A minibinder against a Peronospora GST C-terminal domain-containing protein

A methionine lay at the heart of the site, among aromatic and aliphatic side chains, with charged residues farther out. It belonged to our target, a GST C-terminal domain-containing protein from Peronospora.

The target's sequence was: MSFNDEDTEGLEEEELWRQWVDKKLIVLTPPNIYRTIPEALQAFDYCLTEGKFTPMERRVSKYVGAVVMYLIAKRSKKKYEIDDERQALYSALDNWVDAIGDKRPFLGGNEPNMADLSVFGVLRAMHGLDTYNDMMRETNIKPWFTRMMVKVGASSRIGSN

The starting design, an 85-residue minibinder, was: QEDEEEEEDDDDEEDDEDDEGLFDLIIFFRFILKELLRAVAEELKEEVSGDDFSEGDFYEWFVEPLSMMLYFVDDELKELEEERQ

Computed backbone of the complex, before any changes:
Amino acid sequence: MSFNDEDTEGLEEEELWRQWVDKKLIVLTPPNIYRTIPEALQAFDYCLTEGKFTPMERRVSKYVGAVVMYLIAKRSKKKYEIDDERQALYSALDNWVDAIGDKRPFLGGNEPNMADLSVFGVLRAMHGLDTYNDMMRETNIKPWFTRMMVKVGASSRIGSN
Amino acid sequence: QEDEEEEEDDDDEEDDEDDEGLFDLIIFFRFILKELLRAVAEELKEEVSGDDFSEGDFYEWFVEPLSMMLYFVDDELKELEEERQ
């Protein structure tokens, strides 16, 4: 078979999981990131250092933003009928690991594909937050995530073209 | 004497009184958030279009956390506007 049926199946699987990131994984992020007021404040620590605000304006904007995102997260949790946002995230991540399976290091096989990069980007954005530490402890995501860190951080990837 | 049974699901009733205040607060925060995004874009010499967030392309933005916040803020404002109808 010279028409690369394996390439076609790989591209279909890649597109399926990219859509899964956009429609399912991303929906779980606000309820988890902004789960409590302290966690919401934690998420804002970087965002307000770049503006030309006085120290008081930065403090007010941080607290206003944290409350807003906390409330949005609670409404989103109710809208999508998420009962336990941590367990929903953990289940989603274990489903991702199960989709990769134990016969390949990445969804893309020996090299990450665009679905791998998309999941990695979402999870890396939580770095330094309580959600990140909890998911690394409570799920099977860490071996795959560590392989991604090595590939992305140390590699001049030829496949970028 | 005892005629009510207290329950802990009063949070939904507070949502009704807070919806007008919540809408205004989110509008204020959206303004702050867009000004932050413009400040970052000016440092990178890029311009931010307000309509570009409707297609789910927010991962193209340099500041992914701010872009994600704006996306969810705009989605929530849309939901609140529909509830006002």

Every structure and binding outcome here was a model's prediction, and none was measured.

That methionine was the target's M69, and two binder helices met over it. The first contributed F29, and the second contributed the binder's own M69, which happened to share its number. A script chose the edits, always to the binder, and each round tested them on the best design so far, the incumbent.

Round one paired D15→S with M69→Q. D15 had no lasting contact with the target, while the binder's M69 nestled against the target's Y34, F44 and M69. In silico, the variant's affinity declined relative to the incumbent. The model could not place it reliably, so there were no new contacts to read. A polar amide probably suited that greasy patch poorly, though the two edits could not be separated.

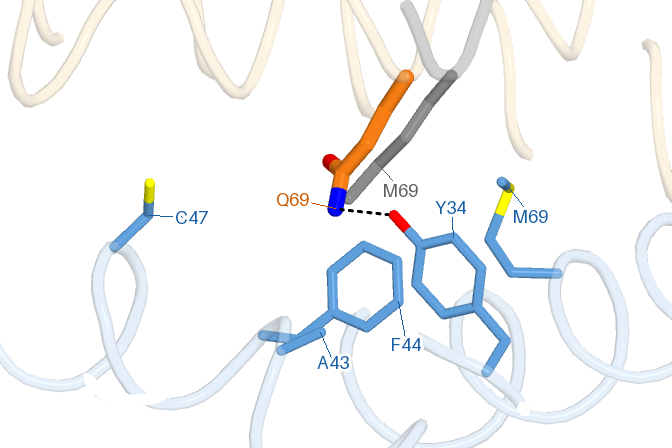
M69→Q, with the old side chain in gray, the new one in orange, and target residues including Y34, F44 and M69 in blue. In every panel, a dashed line is a polar contact in that particular model; a bond that most other predictions lack is treated as absent in the text.

Round two tried M69→Y at the same patch, along with D75→S, which removed a salt bridge to the target's K79. The predicted annotation for the pair was strongly affinity-reducing. Again no dependable structure emerged. A rigid tyrosine may not have fitted where a flexible methionine did, and the lost charge may have added to the cost.

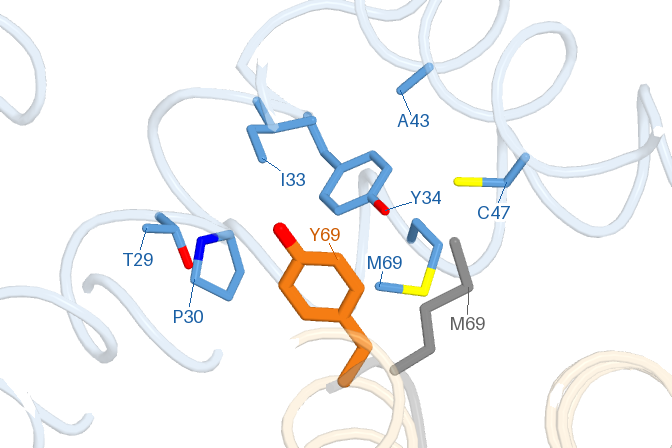
M69→Y, with target residues including P30, I33, Y34 and M69.

Round three combined I32→L and L66→W. I32 had rested on the target's S61, and L66 on its C47. After these edits, the computed affinity was lower, and the binder's placement was uncertain. Both positions stayed hydrophobic, so shape was the likelier problem, whether the bulk of tryptophan or the different branching of leucine.

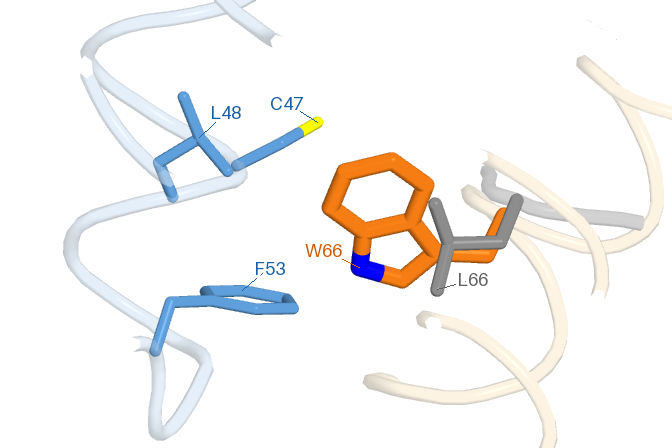
L66→W beside the target's C47, L48 and F53.

Round four brought F72→I and E83→Q. F72 had lain against the target's I26 and P30, and E83 had formed a salt bridge with its R75. Modelled affinity fell below the incumbent's. With no trustworthy structure, the reasons remained guesses: a branched side chain may have replaced a flat ring poorly, and glutamine lacked the charge to pair with arginine.

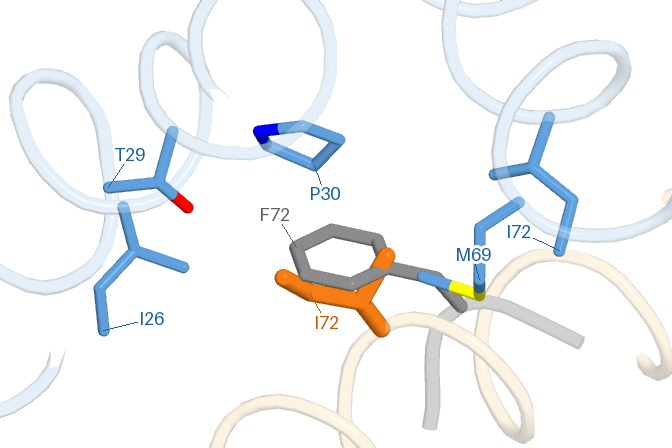
F72→I, with target residues including I26, T29 and P30.

Round five joined F29→Y to I32→L. F29 had sat among the target's F44, G65, V68 and M69, and I32 against its S61. The prediction marked this pair as affinity-reducing and gave no settled arrangement. Burying a hydroxyl in nonpolar surroundings could have been costly, but I32→L had now appeared in two losing pairs and might have shared the blame.

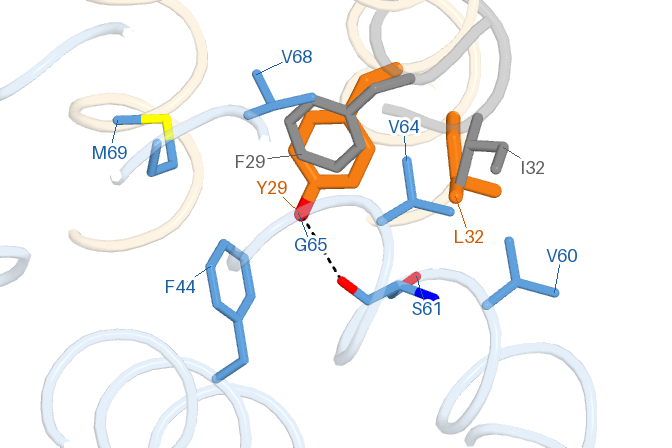
F29→Y and I32→L, with target residues including F44, S61, G65 and V68.

Round six, still on the starting design, made A39→K and W61→E. Neither old residue had touched the target consistently. Afterward, the predicted affinity was higher, and both edits entered the incumbent.

K39 formed a salt bridge with the target's E57, leaned on its F53 and hydrogen-bonded to the backbone of its K52. E61 landed near the target's E50, an unfavorable meeting of like charges. The binder also shifted, so that its E60 paired with the target's R124 and its E43 moved away from the target's E50. Lysine, with a nonpolar stem and a positive tip, plausibly suited a ring beside an acid, but neither edit was tested alone.

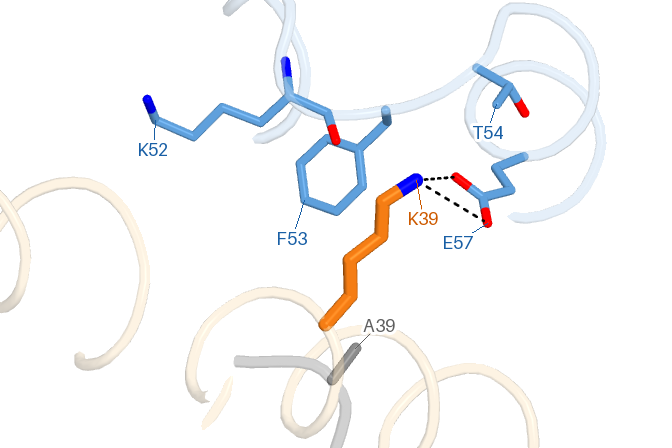
A39→K beside the target's K52, F53, T54 and E57.

Round seven tested E5→W, in a loop with no regular target contact, and L80→N, where leucine had pressed against the target's R75. In silico, affinity dropped relative to the incumbent. Neither new residue held on to the target, although the binder's M68 gained a contact with the target's T29. The likely cost was losing leucine's cover over the arginine's hydrocarbon stem.

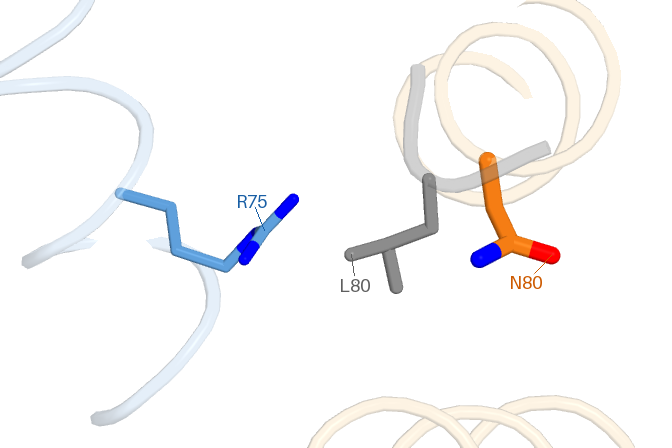
L80→N, shown with the target's R75.

Round eight made F58→K and E76→S. F58 had no stable partner, whereas E76 lay against the target's I72 and R75 and formed a salt bridge with the latter. The computed verdict was affinity-neutral, so the incumbent stayed. S76 kept only the I72 contact, K58 grazed the target's E50, and the binder's M68 picked up the target's T29 and V122. Either that salt bridge mattered little or the gains offset it.

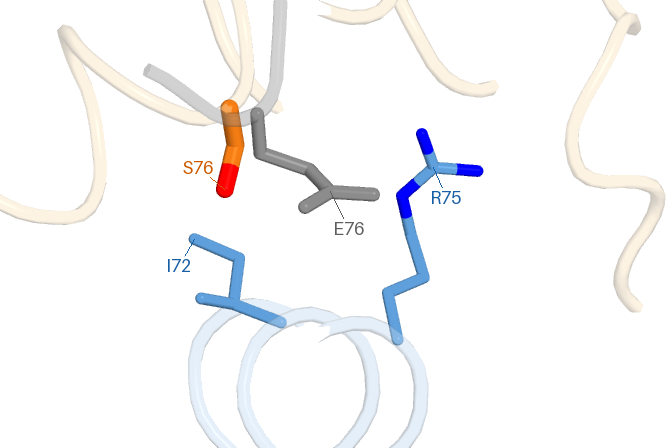
E76→S, shown with the target's I72 and R75.

Round nine combined D11→Y, at a loop position free of the target, with V73→A, where valine had brushed the target's M69 and I72. With these edits, the expected affinity was lower. Y11 found no partner, and A73 only skimmed I72. Valine may have filled useful space, but so small a change in contacts did not fully explain the result.

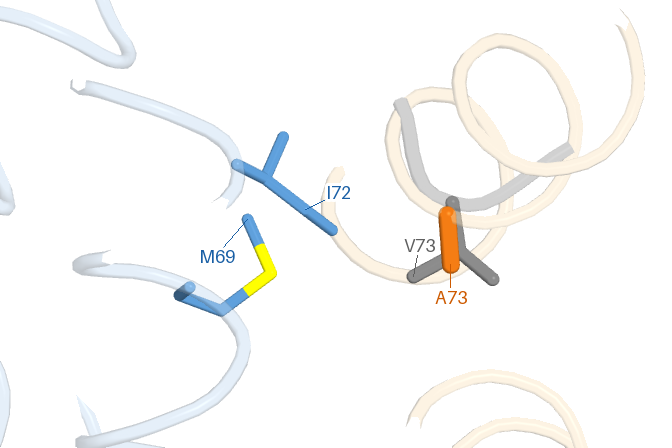
V73→A, shown with the target's M69 and I72.

Round ten paired L25→H with E83→L. L25 had rested on the target's V68, and E83 had bridged to its R75. Modelled affinity fell far below the incumbent's, and the variant could not be placed with confidence. A polar ring beside valine, the missing salt bridge, or both could have been responsible. Both pairs that removed the charge of E83 had lost.

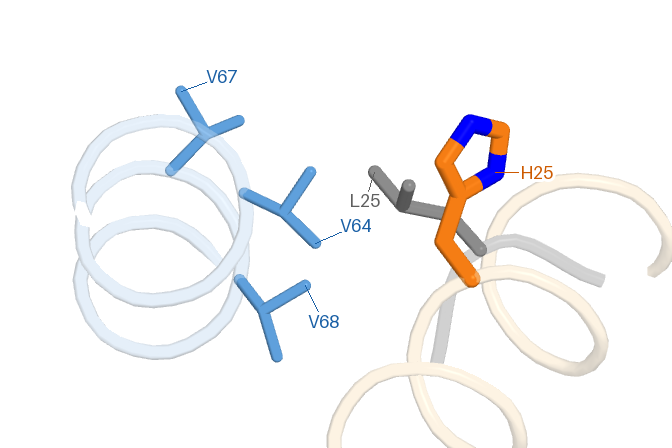
L25→H, shown with the target's V64, V67 and V68.

Round eleven introduced F62→I and F72→H. F62 had contacted the target's E50, and F72 its I26 and P30. The predicted annotation was affinity-enhancing, and both edits were carried forward.

I62 still touched E50. H72 kept both of phenylalanine's contacts and added a hydrogen bond to the target's T29, while the binder's L22 reached the target's R75. Unlike the earlier isoleucine, histidine preserved a flat ring, and it offered threonine a polar partner. That was a plausible source of the gain, though I62 may also have contributed.

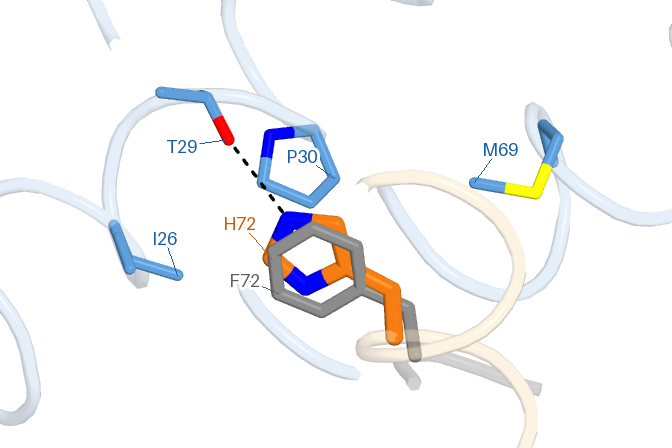
F72→H beside the target's I26, T29, P30 and M69.

Round twelve tried L22→F and L36→M. L22 had lain against the target's L71 and R75, and L36 against its F53. After the edits, the computed affinity was lower. Both replacements kept those partners, but the binder's I32, K39 and P65 lost their packing against the target's V64, E57 and C47, respectively. The bulkier or longer side chains may have disturbed the seating of the helices.

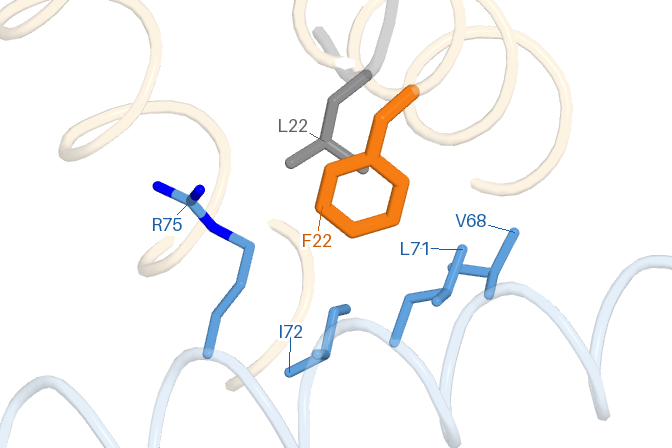
L22→F beside the target's V68, L71, I72 and R75.

Round thirteen made E43→K and F58→L. E43 had leaned on the target's K52 and hydrogen-bonded to its backbone, while F58 had no persistent contact. In silico, affinity was on par with the incumbent, which was retained. K43 only brushed K52, and L58 just reached the target's E50. Those contacts of E43 therefore seemed dispensable.

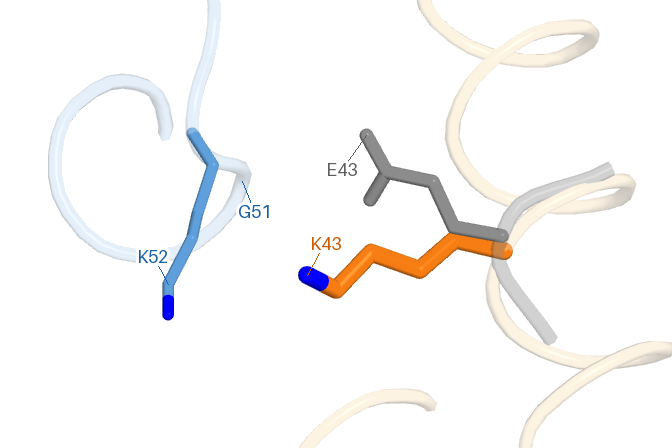
E43→K, shown with the target's G51 and K52.

Round fourteen combined S54→T, at a position not engaged with the target, and E61→Y, where glutamate had sat near the target's E50. The pair was predicted to be affinity-neutral and was not kept. T54 remained unengaged, while Y61 settled against the target's Y46 and H127. Trading repulsion for packing might have been expected to help, and the contacts did not explain why it failed to.

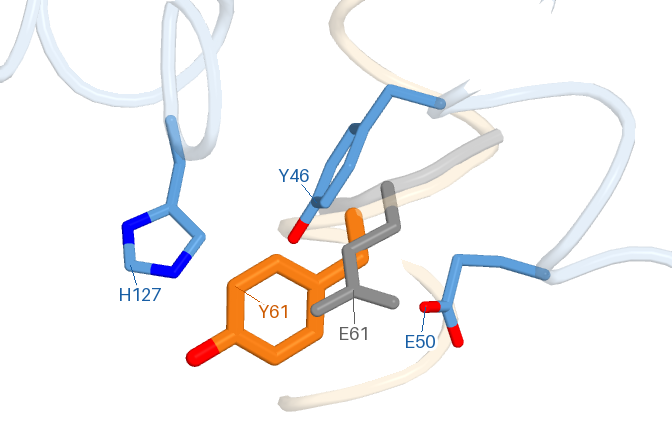
E61→Y beside the target's Y46, E50 and H127.

Round fifteen brought D10→L, at a loop position without a target partner, and P65→L, where proline in the second helix had touched the target's C47. After these edits, the predicted affinity was higher, and both joined the incumbent.

L10 stayed out of the interface, but L65 reached the target's Y46, C47 and A125. The binder's L36 gained the target's L48 and S61, and its F58 gained the target's Y46, while its L22, I32 and K39 each gave up some packing. L65 was the likelier contributor, since leucine could fill more space and restore a helical backbone hydrogen bond that proline cannot donate. No variant isolated it, however.

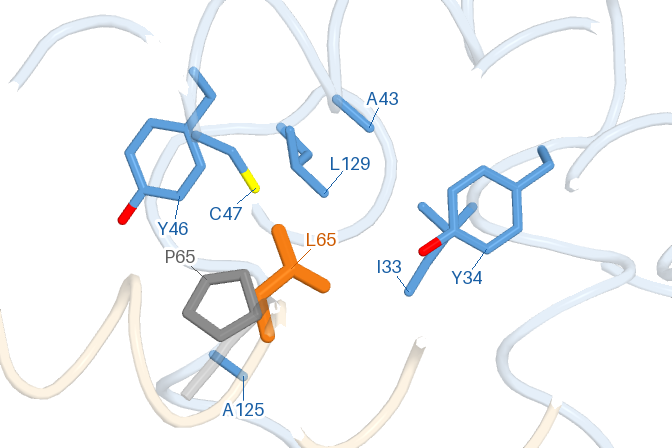
P65→L, with target residues including Y46, C47 and A125.

Round sixteen paired L25→A with V40→T. L25 had rested on the target's V68, and V40 had grazed its F53. Modelled affinity was level with the incumbent, so neither edit was kept. A25 scarcely reached V68, while T40 packed against and hydrogen-bonded to the target's K52. The binder's K39 exchanged its salt bridge for a bond to that lysine's backbone, and its F29 and L36 lost some packing. Gains may have balanced losses, and a large side chain at position 25 did not appear essential.

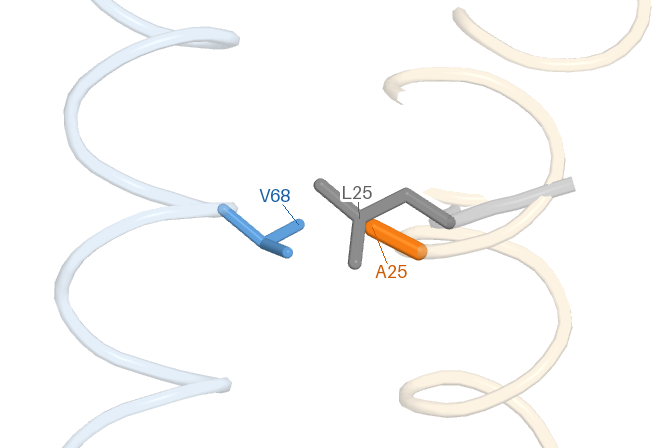
L25→A, shown with the target's V68.

The best design overall was the one from round fifteen, carrying D10→L, A39→K, W61→E, F62→I, P65→L and F72→H. Its predicted binding was far better than the start's, and its interface was modelled with confidence.

Its sequence was: QEDEEEEEDLDDEEDDEDDEGLFDLIIFFRFILKELLRKVAEELKEEVSGDDFSEGDFYEEIVELLSMMLYHVDDELKELEEERQ

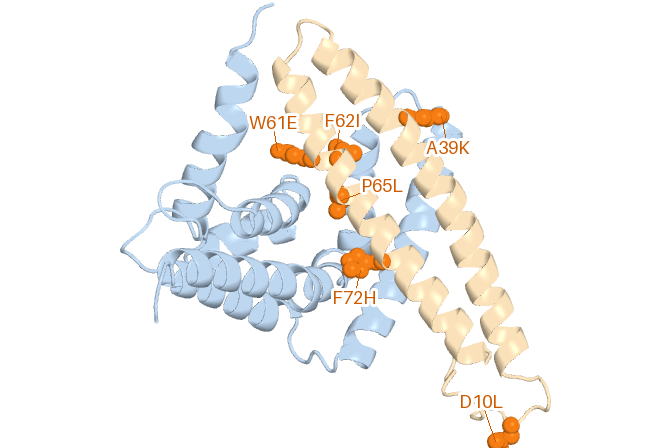
The whole final complex, with the target in pale blue, the binder in pale orange and the side chains changed from the start as orange spheres.

So what did this target want? The predictions favored a hydrophobic core spanning two helices, with the binder's F29 and M69 over the target's F44 and M69, leucines at 65 and 66 against the target's C47, and the binder's I32 and L36 extending the contact. They favored a flat, hydrogen-bonding ring at binder position 72, beside the target's T29. Around the edge, the preferred design matched charges, pairing its K39, E60 and E83 with the target's E57, R124 and R75, and laid its L80 along that last arginine. Its E61 ended up hydrogen-bonded to the target's Y46 and H127, although binder positions 43, 58, 61 and 76 had all tolerated substitution when tested.

Because edits came in pairs, the warnings were tentative. The predictions argued against glutamine or tyrosine at binder position 69, added polarity at 25, 29 or 80, larger rings at 22 or 66, leucine at 32, isoleucine at 72, a smaller side chain at 73, and loss of the acid at 83.